# Substitutions in a minibinder against a bacterial MarR family regulator

The target is a bacterial transcriptional regulator of the MarR family.

Target sequence: MNKNVDAALHAVFEANRILRDAGEHLAAAAGQTHSRRMILQAAGEGATVPDIARRLGLQRQSVQRVADELVHEGLARYEDNPQHRRSQLLVVTKAGDAALAVIHRAHAKWVDDIEAAVGPLDWAALRAGLERITRAVRDQDAPVSVTSRRSERDAHGASRK

Starting binder sequence: SEKERELANIGRLIRRATRRIAKRKKFLKDNPGHEKAKLVRKYVETATDGKAALREAEEETKQ

Structure prediction before any mutation:
């Protein structure tokens, strides 16, 4: 087992936990959760719940529940879908747009603060490396996931890169 | 009407933001050296911007 690869993968999991927590605090300042932010953003000027779920890789029922909450709170509304009589579009209201704008500004500032605090780093190379890892795992994923299953064979389904 | 419902929802959200901001400002006043003070100040800043954005949406809806 390559200990540097193993350590890097563990660092990714820790970074994910910390960054998600920070993102939840940003959304909470605007009165939202991370999933509410994502669904508002995906809905935009109008989208059906199934389309939003597909775009976000989320379960339809989970998106439906959040959409209903957003409508109840006045951040979104349902409109008839002129393309399909049996479906409705989730549309963001002016209050929903205000919430999104605030979250986007807070996110941008947070990203700038991270860059300043980290100092020099090749962010493009980091992103590319992470994308290579996720692609490799996805290509092998039907039988095995490194994070969710005990893998005794690091080289079994993945070549060393 | 739709306009009246939207104004009512915006008003409710403005009042909620006002209460949440006041609560966090009180926390900062009562706990100036707390380890989370920097995070709470960031929350107050973002929530204040959010309240201003809601007031703009309110004005646009009133016309």
């Amino acid at each position: 087992m390559n200990k540097n690869v193993d350590a890097a993968l563990h660092a990714v999991f820790e970074a994910n936990r910390i960054l998600r927590d920070a993102g939840e605090h940003l959304a909470a300042a605007a009165g939202q959760t991370h999933s509410r932010r994502m669904i508002l953003q995906a809905a935009g000027e109008g989208a059906t719940v199934p389309d939003i779920a597909r775009r976000l890789g989320l379960q339809r029922q989970s998106v439906q529940r959040v959409a209903d909450e957003l409508v109840h709170e006045g951040l979104a509304r349902y409109e008839d879908n002129p393309q399909h009589r049996r479906s409705q579009l989730l549309v963001v209201t002016k209050a929903g747009d205000a919430a999104l704008a605030v979250i986007h500004r807070a996110h941008a500032k947070w990203v700038d603060d991270i860059e300043a605090a980290v100092g020099p780093l090749d962010w493009a190379a980091l992103r590319a490396g992470l994308e290579r890892i996720t692609r490799a795992v996805r290509d092998q994923d039907a039988p095995v996931s490194v994070t969710s299953r005990r893998s005794e064979r690091d080289a079994h389904g993945a070549s060393r890169k | 009407s739709e306009k009246e419902r939207e104004l009512a929802n915006i008003g409710r959200l403005i009042r909620r933001a006002t209460r949440r901001i006041a609560k966090r400002k009180k926390f900062l006043k009562d706990n100036p050296g707390h380890e989370k003070a920097k995070l709470v100040r960031k929350y107050v800043e973002t929530a204040t911007d959010g309240k201003a954005a809601l007031r703009e949406a309110e004005e646009e809806t009133k016309q």

Every structure and binding effect here is a computational prediction, with no experimental measurement behind it.

1. We begin with Glu6Asp, in the binder's first helix, and predicted affinity increases sharply. Both side chains rest against target Lys94, although aspartate gives up the hydrogen bond to its backbone. Elsewhere, binder Ile10 takes over from binder Leu54 against target Ala95, binder Leu13 meets target Leu75, and binder Arg16 forms a salt bridge with target Glu73. The shorter side chain may let the whole helix settle more snugly. This variant becomes the template, the best design so far, on which we build and against which we compare.

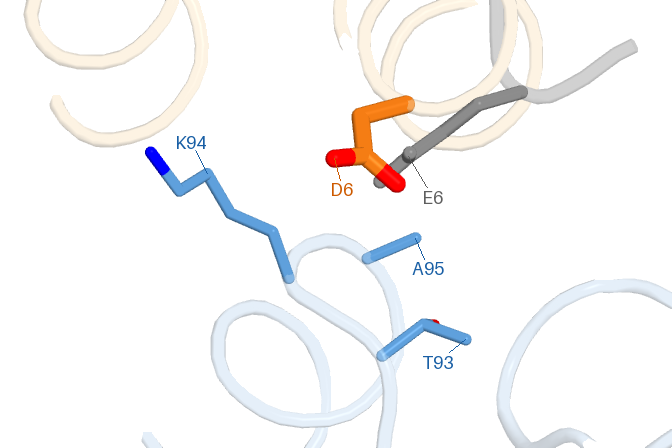
Glu6Asp beside target Thr93, Lys94 and Ala95, with the old side chain in gray, the new one in orange and target residues in blue. Only one of the repeated predictions is pictured each time, with dashes for its possible hydrogen bonds; some don't hold up in repeat predictions, and the text doesn't count them.

2. Lys51Arg, in the second helix, leaves predicted affinity about where it was. Neither side chain keeps in touch with the target, and both are positively charged, so the interface probably sees little difference. We keep the template.

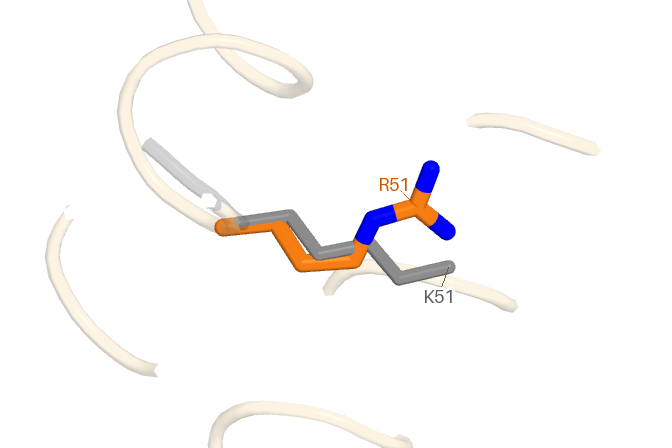
Lys51Arg, with no target residue near enough to be drawn.

3. With Leu39Thr, also in the second helix, the prediction is essentially level. Leucine only grazes target His25, and the smaller, more polar threonine finds no lasting partner. So faint a contact apparently contributes little, and the template retains leucine.

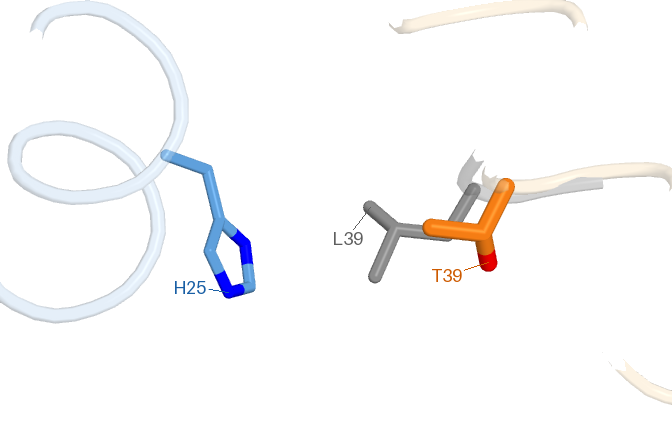
Leu39Thr shown with target His25.

4. Next is Ala53Met, in the second helix, which comes out ahead in the prediction. Alanine reaches only Arg105 of the target, whereas methionine also lies against Ala101 and Val102 on the same target helix. A long, flexible, nonpolar side chain plausibly covers this patch better than a methyl group can. Meanwhile, binder Tyr43 shifts from target Ala28 to His25 and the backbone of Ala22, and binder Glu56 loses a salt bridge with target Arg105. Met53 joins the template.

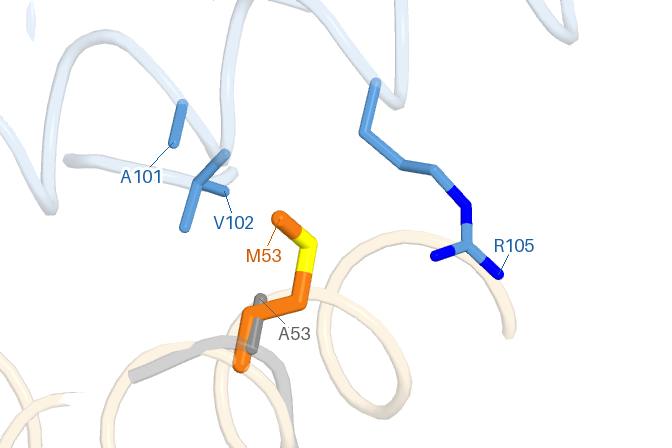
Ala53Met alongside target Ala101, Val102 and Arg105.

5. Back in the first helix, Asp6Ala makes no appreciable difference to predicted affinity. Alanine still leans on target Lys94, while binder Tyr43 loses its hydrogen bond to the backbone of target Ala22. A negative charge thus seems dispensable at position 6, which suggests that the earlier gain comes from shedding glutamate's length. The template keeps Asp6.

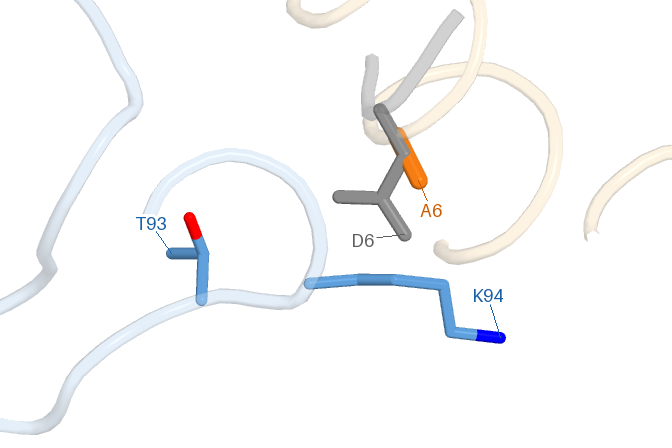
Asp6Ala next to target Thr93 and Lys94.

6. This variant combines Asn9Ala and Leu13Met in the first helix, and predicted affinity increases. Alanine sits against target Gly74, as asparagine does. Methionine keeps leucine's contact with target Leu75 and extends to Ala95 and Ala99, spanning nonpolar surface between a loop and a helix. Binder Tyr43 moves back to target Ala28, and binder Lys42 comes near the similarly charged target Lys109. Methionine's wider coverage is an attractive explanation, but the substitutions arrive together, so we cannot divide the credit. Both enter the template.

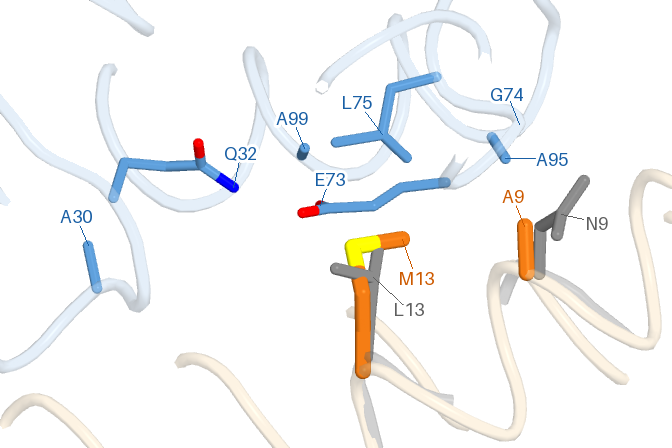
Asn9Ala and Leu13Met among target residues including Gly74, Leu75, Ala95 and Ala99.

7. Met13Ile comes out behind in the prediction. Where methionine nestles against target Leu75, Ala95 and Ala99, isoleucine only skims them. Binder Asp49 gains a salt bridge with target Lys109, and binder Lys42 is no longer close to that positive charge, yet these changes do not compensate. Hydrophobicity alone seems insufficient here: the patch probably suits the reach of an unbranched chain. Met13 stays.

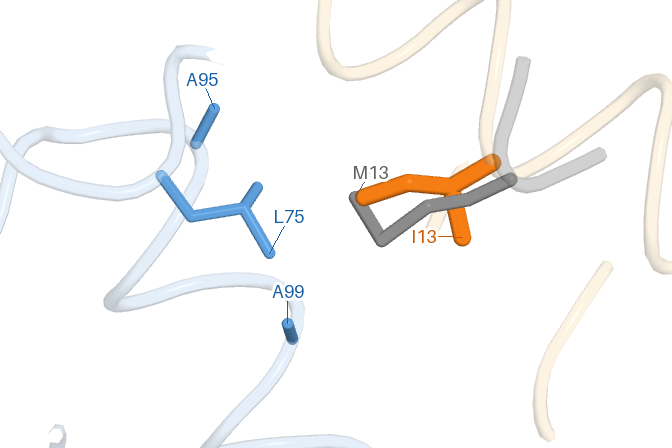
Met13Ile facing target Leu75, Ala95 and Ala99.

8. Farther along the first helix we have Ala17Val together with Arg20Leu, and the pair comes out ahead in the prediction. Valine reaches target Ala30, where alanine has no stable partner. Leucine exchanges arginine's hydrogen bond to the backbone of target Ala29 for nonpolar contact with target Ala28. Modest hydrophobic side chains plausibly suit this run of alanines, though neither substitution is tested alone. Among other shifts, binder Arg16 approaches target Gly31 and Arg36, binder Tyr43 regains target His25, and binder Asp6 eases away from target Lys94. We carry both substitutions forward.

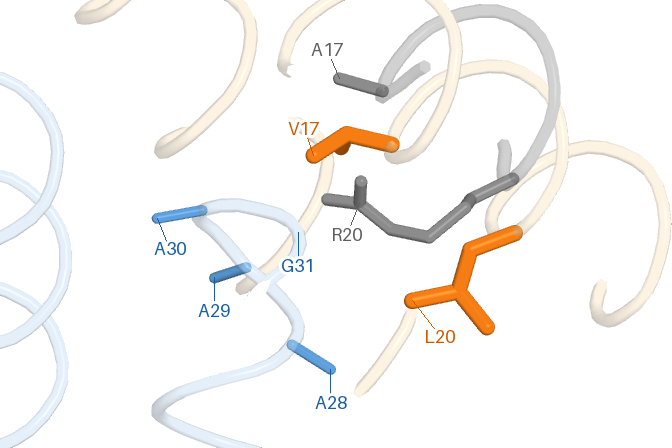
Ala17Val and Arg20Leu beside target Ala28, Ala29, Ala30 and Gly31.

9. Glu2Leu, at the start of the first helix, ties with the template in the prediction. Glutamate's salt bridge with target Arg77 disappears and leucine puts nothing in its place, while binder Asp6 returns to target Lys94. The bridge may be worth little, as is common where water competes for the charges. The template is unchanged.

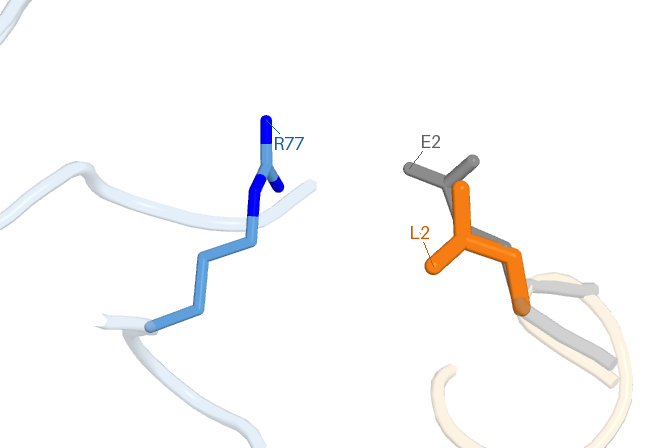
Glu2Leu shown with target Arg77.

10. Lys51Glu reverses a charge in the second helix, and predicted affinity holds steady. In this template, either side chain merely brushes target Ala29. Taken with the arginine variant, this suggests that the target is indifferent to the sign of the charge here. We keep Lys51.

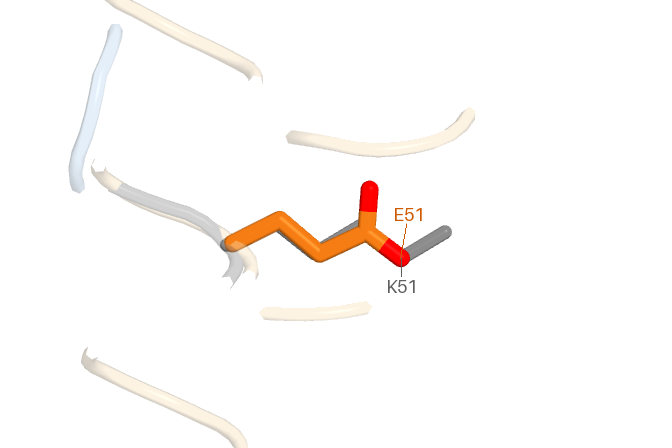
Lys51Glu, with no target residue within drawing range.

11. Its neighbor changes in Gly50Tyr, and predicted affinity decreases steeply. Glycine lies in light contact with target Ala29 and Val102. With tyrosine, the binder cannot be placed reliably on the target, so we have no new contacts to interpret. The likely reason is space: the second helix passes close to the target here, leaving little room for an aromatic ring. Gly50 remains in the template.

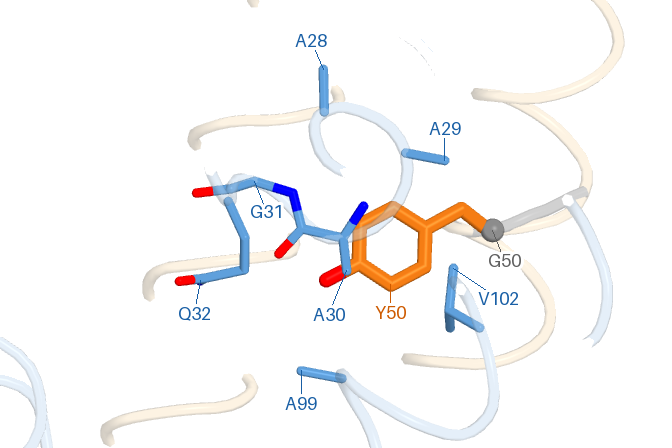
Gly50Tyr laid onto the template's pose, with nearby target residues including Ala29, Ala30, Ala99 and Val102.

12. Asp6Asn brings no real change in predicted affinity. The template's aspartate sits loosely by target Gly74, Thr93, Lys94 and Ala95. Asparagine presses more closely on the last two and hydrogen bonds to the backbone of target Ala95, without evident benefit. Alanine and asparagine each match aspartate, again pointing to length as more important than charge. We stay with Asp6.

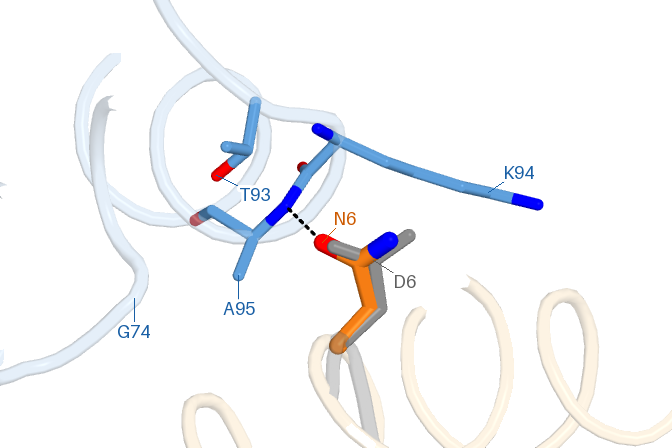
Asp6Asn amid target Gly74, Thr93, Lys94 and Ala95.

13. In the second helix, Met53Arg comes out roughly even in the prediction. Arginine loses methionine's contacts with target Ala101 and Val102 but still lies along target Arg105, despite their like charges. We might expect a penalty, and the contacts do not explain its absence. Perhaps a long side chain against that arginine supplies much of what alanine lacks. The template keeps Met53.

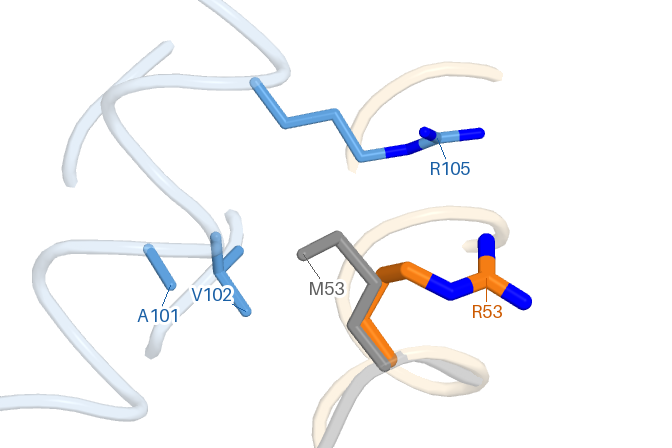
Met53Arg beside target Ala101, Val102 and Arg105.

14. With Arg24Ala, late in the first helix, the variant comes out far behind in the prediction. Arginine hydrogen bonds to target His25, while alanine is left without a partner. Binder Leu20 also loses target Ala28, and binder Tyr43 loses target His25. The arginine may therefore secure this whole end of the interface, holding other side chains in position. Arg24 stays in the template.

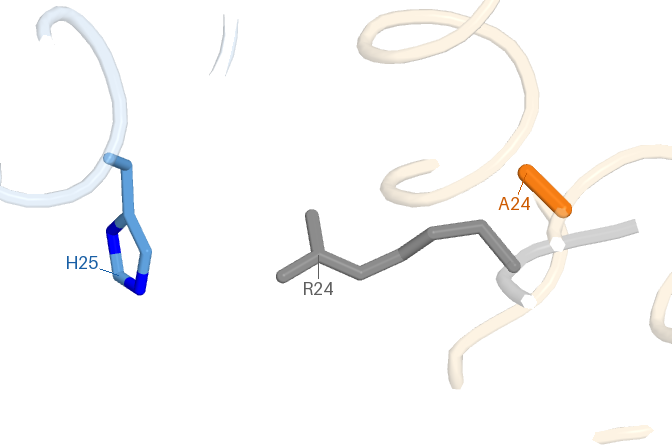
Arg24Ala shown with target His25.

15. Predicted affinity is much the same after Glu2Asp. The shorter acid no longer forms the salt bridge with target Arg77. Binder Arg5 instead settles against target Gly74 and Thr93, near the positive charge of target Arg77. As with leucine, losing the bridge has no clear cost. We retain Glu2.

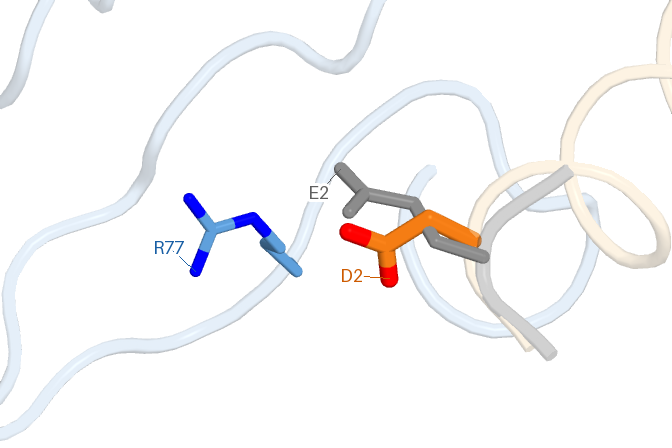
Glu2Asp near target Arg77.

16. Arg16Ala in the first helix comes with Arg55Lys in the second, and the prediction shows little net change. Alanine keeps only a trace of the contact with target Gly31. It loses the salt bridge with target Glu73, but also removes a positive charge from beside target Arg36, so the effects may cancel. Binder position 55 stays clear of the target either way, while binder Asp6 gains contact with target Lys94 and a hydrogen bond to the backbone of target Ala95. Neither substitution is kept.

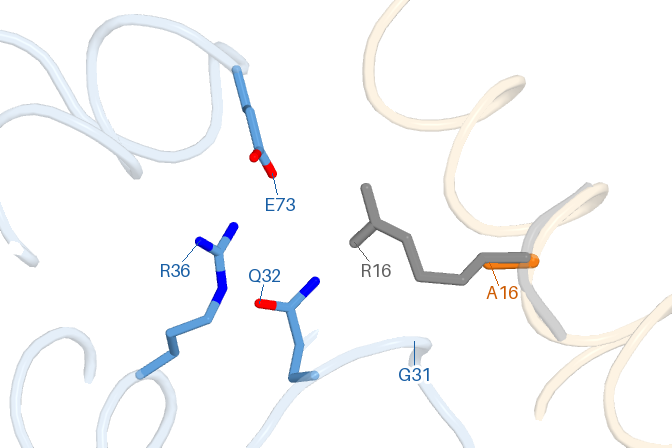
Arg16Ala among target Gly31, Gln32, Arg36 and Glu73.

17. For Val17Met, in the first helix, predicted affinity decreases. Methionine touches target Ala30 just as valine does, so its length finds no new partner. Binder Asp6 regains target Lys94, but binder Arg16 loses its salt bridge with target Glu73. Since the previous variant tolerates losing that bridge, it may not be the whole explanation; compact valine may simply fit this surface better. We keep Val17.

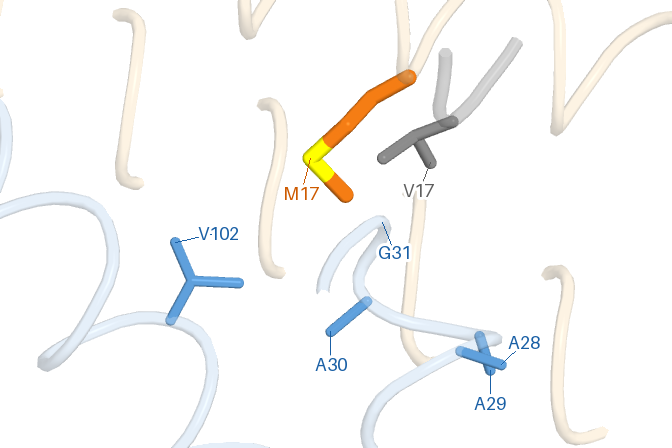
Val17Met with target Ala28, Ala29, Ala30, Gly31 and Val102.

The best design overall is variant 8, which carries Glu6Asp, Asn9Ala, Leu13Met, Ala17Val, Arg20Leu and Ala53Met. It comes out far ahead of the starting binder in the prediction, and its interface is modelled with confidence.

Final binder sequence: SEKERDLAAIGRMIRRVTRLIAKRKKFLKDNPGHEKAKLVRKYVETATDGKAMLREAEEETKQ

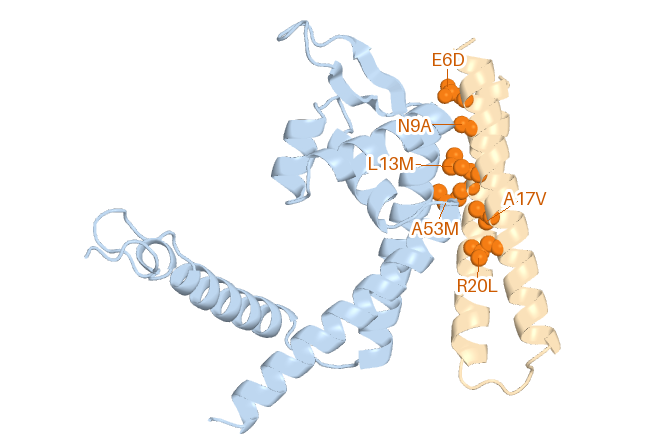
The whole final complex, with the target in pale blue, the binder in pale orange and side chains that differ from the start as orange spheres.

So what does this target want from a binder? The predictions favor a nonpolar stripe along the first helix: Ala9 against target Gly74, Ile10 against target Ala95, a flexible Met13 across target Leu75, Ala95 and Ala99, and Val17 and Leu20 on target Ala30 and Ala28. The gains at positions 9 and 13, and at 17 and 20, are seen only in pairs. At one end of the stripe, the predictions favor a short side chain at position 6, charged or neutral, and at the other, Arg24 hydrogen bonding to target His25.

On the second helix, they favor tiny glycine at position 50 and a long side chain at position 53 against target Arg105. Binder positions 2, 39 and 51 tolerate the substitutions tried, as do 16 and 55 when changed together. The choices to avoid, by these predictions, are glutamate at 6, isoleucine at 13, methionine at 17, trimming Arg24 to alanine, and a bulky ring at 50.